# Shaping a minibinder against an anaerobic ribonucleotide reductase activator

The surface this binder covers is mostly loop. One loop displays leucine and valine side chains beside exposed backbone, with aromatic residues on the neighboring strands and a proline-containing loop nearby. It belongs to a bacterial anaerobic ribonucleoside-triphosphate reductase-activating protein.

Target sequence: MINYHQYYPLDVVNGPGTRCTLFVAGCVHQCPGCYNKSTWRLNSGLPFTPELEDRIIADLNDARVPRQGLSLSGGDPLHPANVLAILQLVKRVRAECPGKDIWLWTGYRLAELDAQQMQVVDRINVLIDGKFVQDLKDPALIWRGSSNQVVHKLR

Starting binder sequence: DNYLFHLRKMFRRLSDFLKEIGADDDDRKEFRKVKKKIYKDFADDDEDIHEAYEIVNDFADDFLMKRQ

A model of the two together, with the target as the first chain:
């Protein structure tokens, strides 16, 4: 079972439209100036329970305030300790939330991802890869904090 | 002072969000009040952007629920 720090049932900040946004715990990158420093420890935060997963699915399908999709950020959703739970979540979203997109932020580079991490990437719409680099920060960039990061529109 | 950097990026995104939803002058005035409050109450806080995210997203949730 993985941990998370924040779940926003409605988020207008971390991706286009309105989102359900999950900030997972655990990050190996430890980037100076990272805005999510509290999420670096795998054992910090709250347990990501089946009940929270069910809530995310229900929120994504809630027609009263439609969300465009799910945003996955925090520590690193593709951290080896997180990747299987994230894969289960993205599989459910694909199967149970038609028309909803999935955006994911990772400190890894797309080219360095292993086969298991790529199973997640194969089921999402947009990947933002790369570590936040303080010397390259630029307030004009969208969806990313520093110019070394890349927004990959996968599908 | 990376907190302020990330805070300004959040507000830039909010400006774009207001355009996406077709916000009128009254809507933008309400969001400006939230922005001023965050700058006043949290500008000296260099800890965690998620406090600002909570305030903005709670306001946006209430705002969007009222429009339906």
């Amino acid at each position: 079972m993985i941990n998370y720090h924040q779940y926003y049932p409605l988020d207008v900040v971390n991706g286009p439209g309105t989102r359900c946004t999950l900030f997972v715990a655990g990050c190996v990158h430890q980037c100076p100036g990272c805005y999510n420093k509290s999420t670096w420890r795998l054992n910090s935060g709250l347990p990501f329970t089946p009940e929270l997963e069910d809530r995310i699915i229900a929120d994504l399908n809630d027609a009263r305030v439609p969300r465009q999709g799910l945003s996955l950020s925090g520590g690193d959703p593709l951290h080896p300790a997180n990747v299987l739970a994230i894969l289960q979540l993205v599989k459910r979203v694909r199967a149970e939330c038609p028309g909803k997109d999935i955006w994911l932020w990772t400190g890894y580079r797309l080219a360095e991802l292993d086969a298991q991490q790529m199973q997640v990437v194969d089921r999402i719409n947009v990947l933002i890869d790369g570590k936040f680099v303080q010397d390259l920060k630029d307030p004009a960039l969208i969806w990313r904090g520093s110019s070394n990061q890349v927004v990959h529109k996968l599908r | 002072d990376n907190y302020l950097f990330h805070l300004r990026k959040m507000f830039r995104r909010l400006s774009d969000f207001l355009k996406e939803i077709g916000a009128d002058d009254d809507d933008r005035k309400e969001f400006r009040k939230v922005k001023k409050k965050i700058y006043k109450d949290f500008a000296d806080d260099d800890e965690d952007i998620h406090e600002a995210y909570e305030i903005v997203n709670d306001f946006a949730d209430d705002f969007l629920m009222k429009r339906q």

The 68-residue minibinder meets this surface mainly through helices 1 and 3. All structures here are computed, and every effect on binding is a prediction drawn from them. Each step mutates the running best and is compared with it.

## Step 1: F5R + R13L

Binder Phe5 lies against target Phe132, Lys137 to Pro139, and Gly145. Binder Arg13, also in helix 1, hydrogen-bonds to the backbone of target Val12 and Gly17 and touches Val13 and Trp143.

Predicted affinity falls sharply, and no reliable binding arrangement emerges. Charge replaces an aromatic surface while leucine removes side-chain hydrogen bonding, so either mutation could be responsible. The starting design remains the running best.

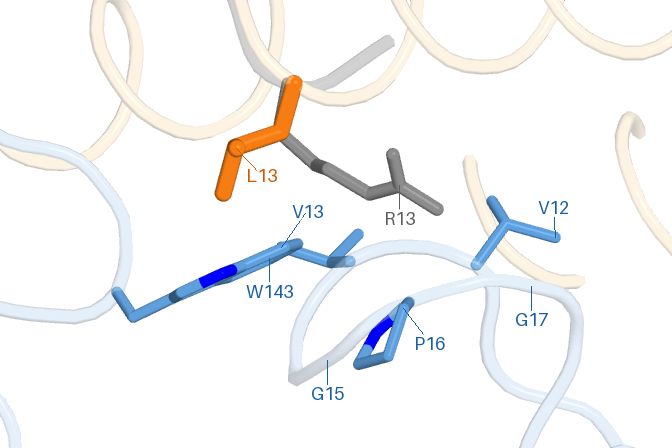
R13L, overlaid on the earlier design's pose, near target Val12, Val13, Gly17 and Trp143, with the old side chain gray, the new one orange and the target blue. Here and below, any dashes link polar atoms that lie close in one sampled model; only those that persist from model to model count as bonds in the text.

## Step 2: R12N + F17W

In helix 1, Arg12 hydrogen-bonds to the backbone of target Pro139, and Phe17 rests on target Val12 and Thr18.

What follows is an enhancement of predicted binding. Asn12 only grazes target Pro139, while Trp17 keeps the contact with target Val12. The larger ring may cover that valine better, but the contacts show no obvious gain. Both mutations enter the running best.

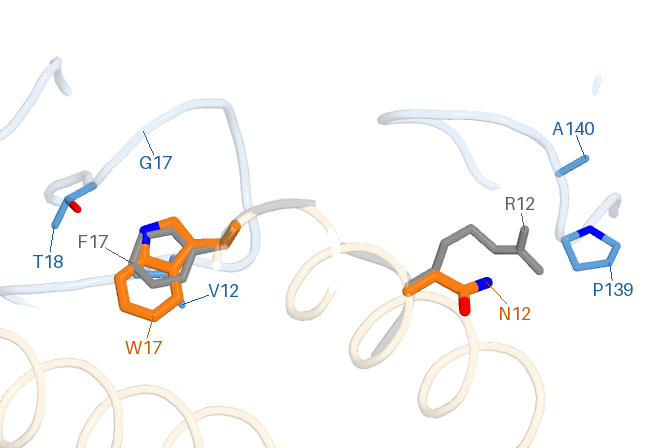
F17W and R12N with target Val12, Thr18 and Pro139.

## Step 3: Y53F + L64V

In helix 3, Tyr53 sits against target Tyr8, Val13, Phe23 and Tyr35. Leu64 brushes target Leu10, Thr18 and Val65.

With these mutations, the modeled association seems to deteriorate. Phe53 keeps the same neighbors, while Val64 grazes only target Val65. The missing hydroxyl, the shorter reach or valine's poor helix propensity could account for the loss. Neither mutation is kept.

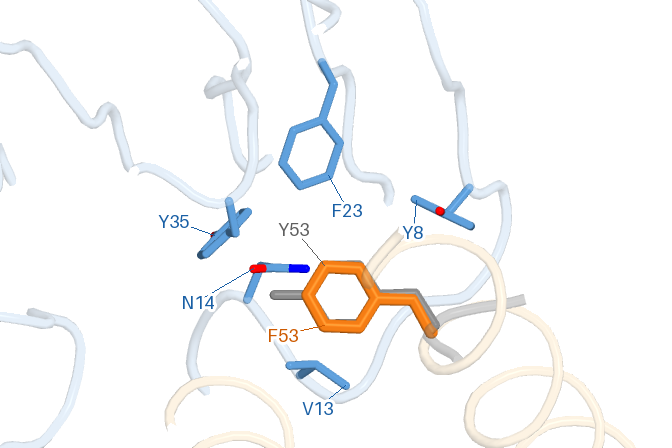
Y53F with target Tyr8, Val13, Phe23 and Tyr35.

## Step 4: F5L + M65E

Binder Phe5 spans target Phe132 and Lys137 to Pro139. Met65, in helix 3, just reaches target Val65.

After this change, the binder is predicted to bind much more loosely. Leu5 touches only target Pro139, and Glu65 has no stable partner. Leucine probably cannot cover the patch as a broad ring does, although the glutamate may contribute. The pair is dropped.

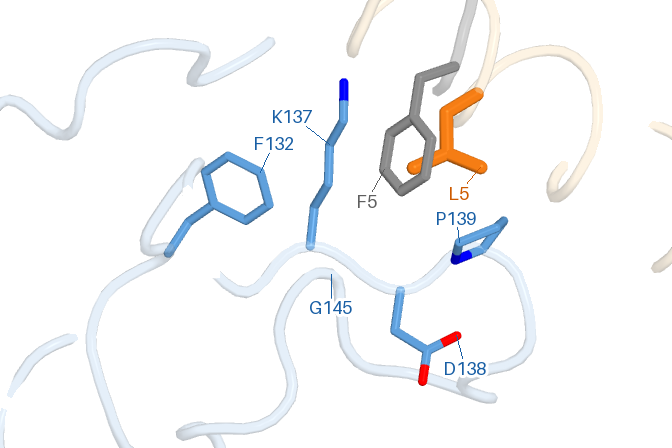
F5L with target Phe132, Lys137, Asp138 and Pro139.

## Step 5: I49V + A60M

In helix 3, Ile49 contacts target Tyr35, and Ala60 contacts target Val12.

Predicted affinity is far lower, and the binder's placement becomes uncertain. Alanine already reaches the valine, so methionine may crowd a close fit. The shortening at binder position 49 cannot be ruled out. The running best is unchanged.

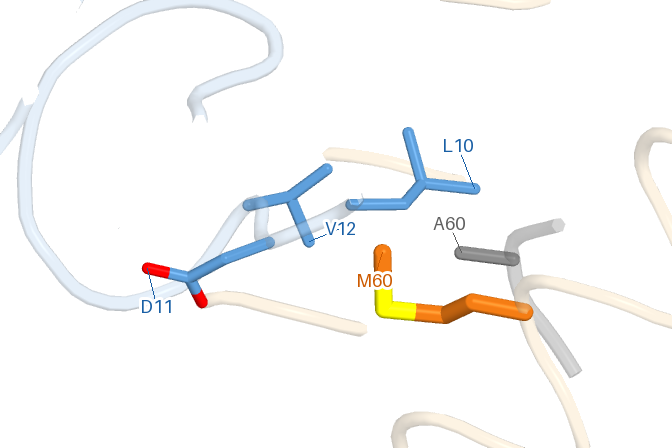
A60M with target Leu10, Asp11 and Val12.

## Step 6: W17F + E20L

Binder Trp17 leans on target Val12, while Glu20, further along helix 1, skims target Gly17.

The result is a severe impairment of predicted binding, with no dependable model of the complex. Phe17 was compatible with a docked starting design, which casts suspicion on Leu20 or on the combination with Asn12. Both mutations are discarded.

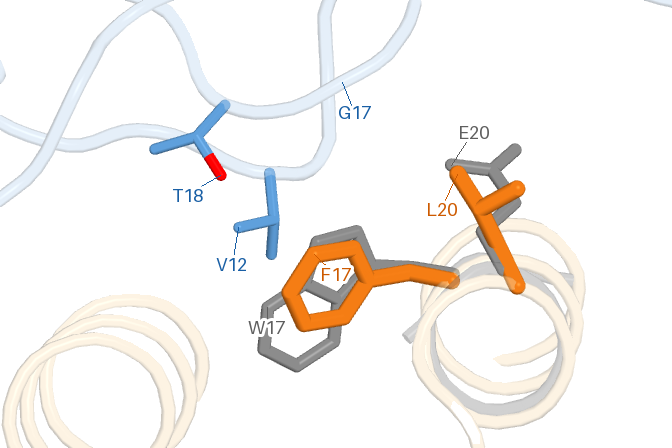
W17F and E20L, overlaid on the earlier design's pose, with target Val12, Gly17 and Thr18.

## Step 7: V56I + D61V

In helix 3, Val56 lightly touches target Val12 and Val13, and Asp61 lies against target Leu10.

The modeled association seems to deteriorate greatly. Val61 still meets target Leu10, and Ile56 grazes target Val13. Binder Tyr53 and Asn57 gain hydrogen bonds, but His50 and Tyr53 leave target Phe23, and His50 loses its backbone bond to target Tyr8. This suggests an unfavorable shift of the helix. Neither mutation is retained.

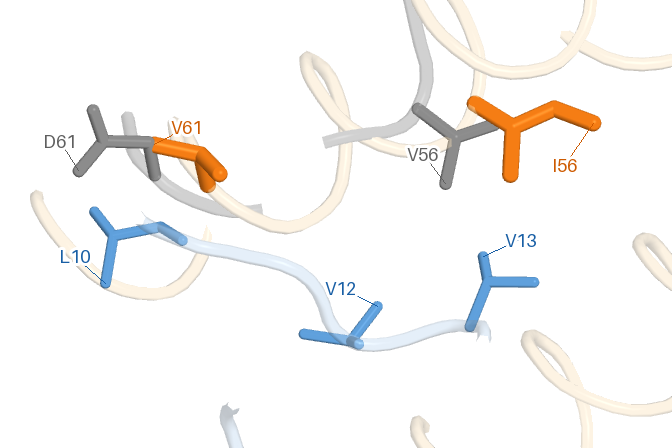
D61V and V56I with target Leu10, Val12 and Val13.

## Step 8: D61N + M65F

Binder Asp61 contacts target Leu10, and binder Met65 makes glancing contact with target Val65.

The mutant is expected to bind far more loosely. Asn61 preserves its contact and Phe65 settles against target Val65, while binder Gln68 loses a hydrogen bond to the backbone of target Arg64. These modest changes explain little. Both replacements of Asp61 remove its charge, which may matter, but neither is tested alone. The running best stands.

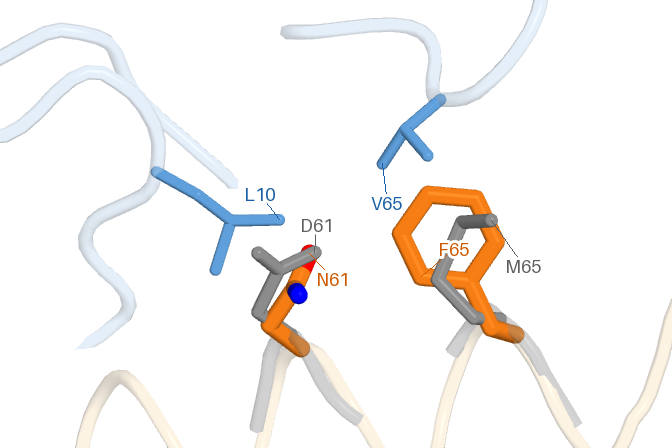
D61N and M65F with target Leu10 and Val65.

## Step 9: H6V + D48R

His6, in helix 1, hydrogen-bonds to the backbone of target Gly33 and touches Tyr35 and Phe132. Asp48, in the loop before helix 3, hydrogen-bonds to target Ser38.

Predicted affinity drops steeply. Val6 retains only target Tyr35, and Arg48 finds no lasting contact. Losing both polar links plausibly outweighs a new bond from binder Asn2 to the backbone of target Gly33. The pair is set aside.

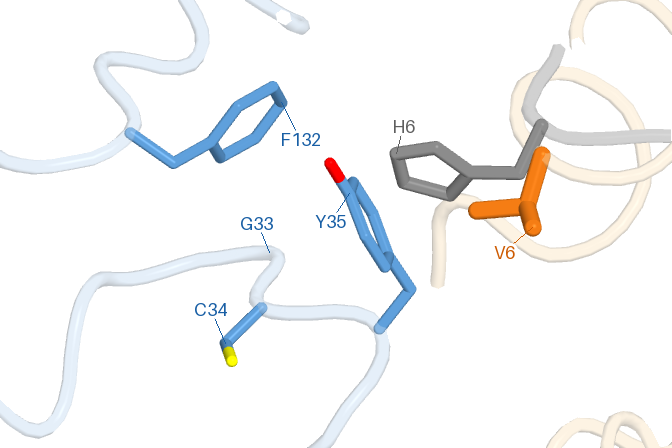
H6V with target Gly33, Tyr35 and Phe132.

## Step 10: K9R + H50K

Lys9, in helix 1, touches target Pro139 and Gly145 and hydrogen-bonds to the backbone of Leu141. His50, in helix 3, hydrogen-bonds to target Gln6, Tyr8 and Asn36 and also rests on Phe23.

A large impairment of predicted binding follows. Arg9 keeps its packing and bonds to the backbone of target Arg144 instead. Lys50 merely lies against target Gln6, so loss of the histidine's network is the likelier cause. Neither mutation is carried forward.

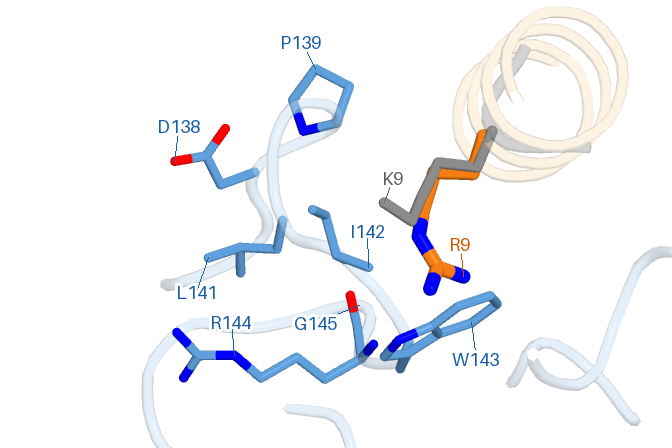
K9R with target Pro139, Leu141, Arg144 and Gly145.

## Step 11: N12I + W17T

Binder Asn12 is at the fringe of target Pro139, and binder Trp17 covers target Val12.

With this pair, the modeled association seems much weaker. Both new residues keep those neighbors, and binder Ile21 reaches target Gly17 and Thr18. However, binder Arg13 loses its bonds to the backbone of target Val12, Gly15 and Gly17. The tryptophan may help position that arginine, or the β-branched replacements may disturb the helix. Both are rejected.

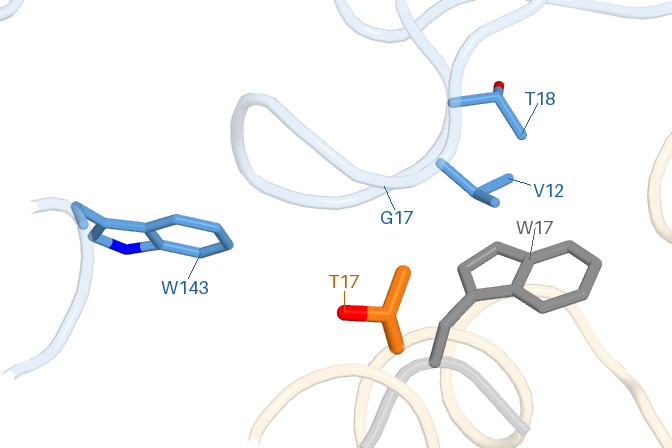
W17T with target Val12, Gly17, Thr18 and Trp143.

## Step 12: R13V + H50F

Binder Arg13 bonds to the backbone of target Val12, Gly15 and Gly17. Binder His50 bonds to target Gln6, Tyr8 and Asn36.

The binder is predicted to hold much more loosely. Val13 of the binder touches target Val12 and Thr18, and Phe50 touches only target Phe23. Nonpolar contact apparently cannot replace the hydrogen bonds lost from both helices. The running best stays.

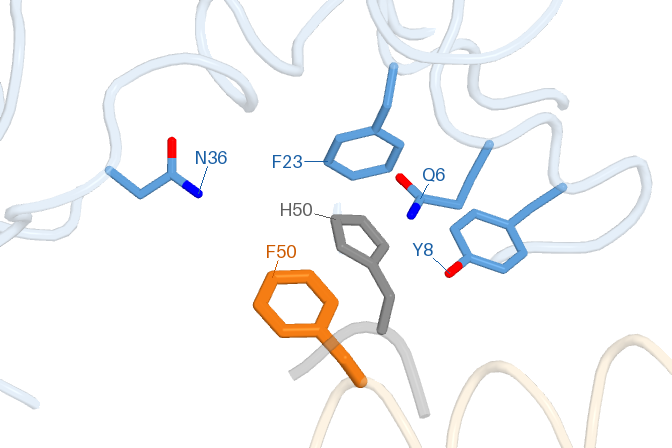
H50F with target Gln6, Tyr8, Phe23 and Asn36.

## Step 13: D48P + E54Y

Binder Asp48 hydrogen-bonds to target Ser38, and Glu54, in helix 3, lies against target Tyr8.

Predicted affinity is markedly down. Pro48 makes no persistent contact, Tyr54 still meets target Tyr8, and binder Arg13 loses its bond to target Gly17. As in step 9, the link to target Ser38 disappears, a possible shared cause. The pair is not adopted.

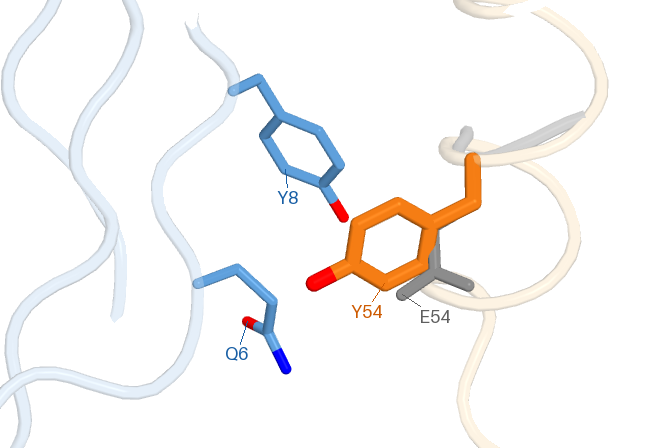
E54Y with target Gln6 and Tyr8.

## Step 14: L14M + H50F

Leu14, in helix 1, only brushes target Val12. Binder His50 joins target Gln6, Tyr8 and Asn36 through hydrogen bonds.

The consequence is a major impairment of predicted binding. Met14 remains marginal. Phe50 now packs widely, against target His5, Gln6, Tyr8, Phe23, Asn36 and Thr39, and keeps the backbone bond to Tyr8. Its ring cannot make histidine's hydrogen bonds, however, which suggests that this site needs polarity as well as shape. Neither mutation is kept.

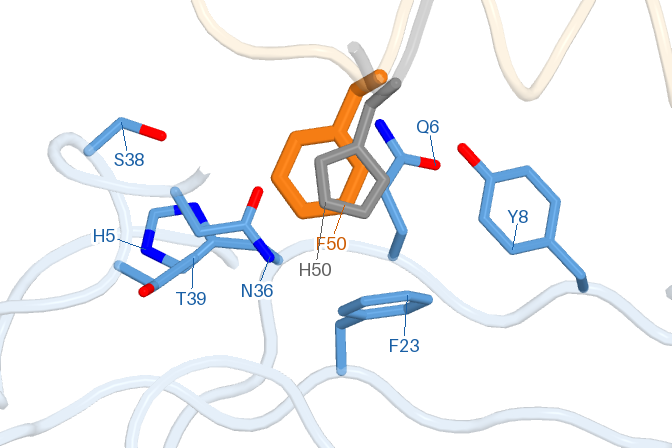
H50F with target His5, Gln6, Tyr8, Phe23, Asn36 and Thr39.

## Step 15: W17Y + L64Y

Binder Trp17 rests on target Val12, while binder Leu64 skims target Leu10, Thr18 and Val65.

The modeled association seems to deteriorate substantially. Tyr17 contacts target Val12 and Thr18, and Tyr64 contacts target Val65 and Pro66. Meanwhile, binder Arg13 loses target Gly17, Asn57 loses target Leu10, and Gln68 loses target Arg64. The new rings may gain their contacts by displacing others. Both are dropped.

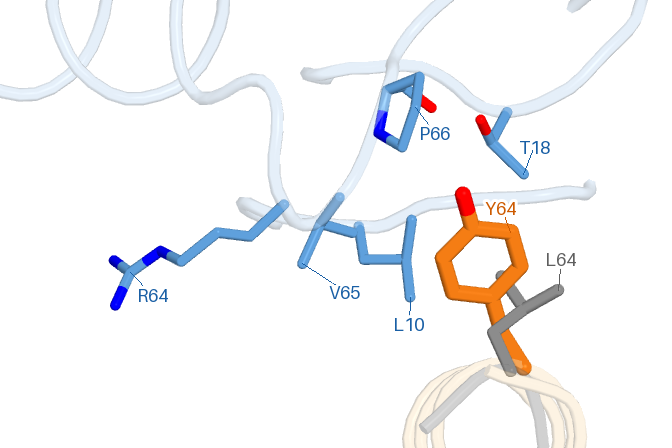
L64Y with target Leu10, Val65 and Pro66.

## Step 16: M10L + Q68L

Met10, in helix 1, touches target Val13. The binder's C-terminal Gln68 hydrogen-bonds to the backbone of target Arg64.

After these mutations, the binder is predicted to bind about as before. Leu10 of the binder preserves the valine contact, Leu68 lies against target Arg64, and Trp17 also reaches target Thr18. Both sites seem to accept leucine, but the running best is unchanged.

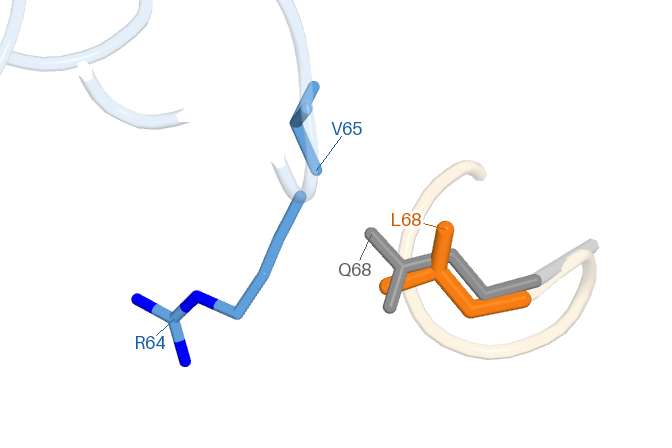
Q68L with target Arg64 and Val65.

## Step 17: K9R + K19E

Binder Lys9 contacts target Pro139 and Gly145 and bonds to the backbone of Leu141. Lys19, also in helix 1, has no consistent target partner.

Predicted affinity rises. Arg9 again keeps its packing and bonds to the backbone of target Arg144, while Glu19 stays off the interface. The guanidinium group may suit this loop better, though glutamate could help through overall charge or helix stability. This result also points to H50K as the problem in step 10. Both mutations enter the running best.

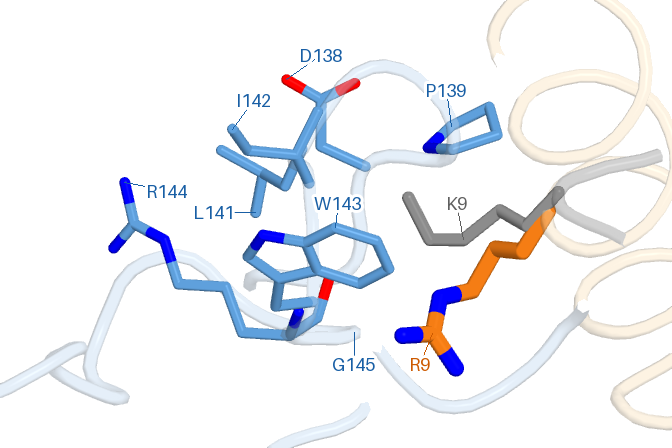
K9R with target Pro139, Leu141, Arg144 and Gly145.

## The resulting design

The best design carries K9R + R12N + F17W + K19E. Its predicted binding is far better than that of the start, and its interface is modeled with confidence.

Final binder sequence: DNYLFHLRRMFNRLSDWLEEIGADDDDRKEFRKVKKKIYKDFADDDEDIHEAYEIVNDFADDFLMKRQ

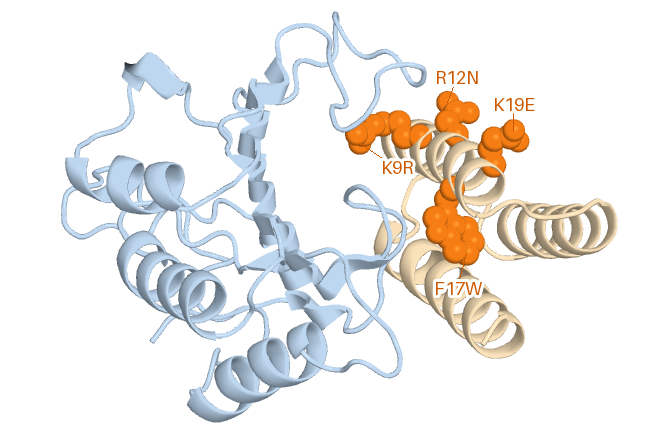
The final complex, with the target pale blue, the binder pale orange and side chains that differ from the start as orange spheres.

## What this target wants from a binder

Because mutations come in pairs, preferences at single positions are inferences. In helix 1, the predictions favor an aromatic Phe5 across target Phe132 and Pro139, and Arg9 and Arg13 donating hydrogen bonds to target loop backbone. They also favor Trp17 over target Val12, accompanied by Asn12 and Glu19. Either methionine or leucine at binder position 10 appears able to cover target Val13.

In helix 3, they favor the polar ring of His50 at target Gln6 and Tyr8, Tyr53 against target Tyr8, Val13 and Phe23, and a small Ala60 beside target Val12. Binder Asn57, never mutated, hydrogen-bonds to target Asp11 and the backbone of Val12. Binder Asp61 and Leu64 flank target Leu10.

The predictions discourage replacing binder Arg13 or His50 with nonpolar residues, shrinking Phe5 or Trp17, enlarging Ala60, and giving up His6, Asp48 or Asp61. On this surface, added nonpolar contact is not expected to repay the loss of well-placed hydrogen bonds.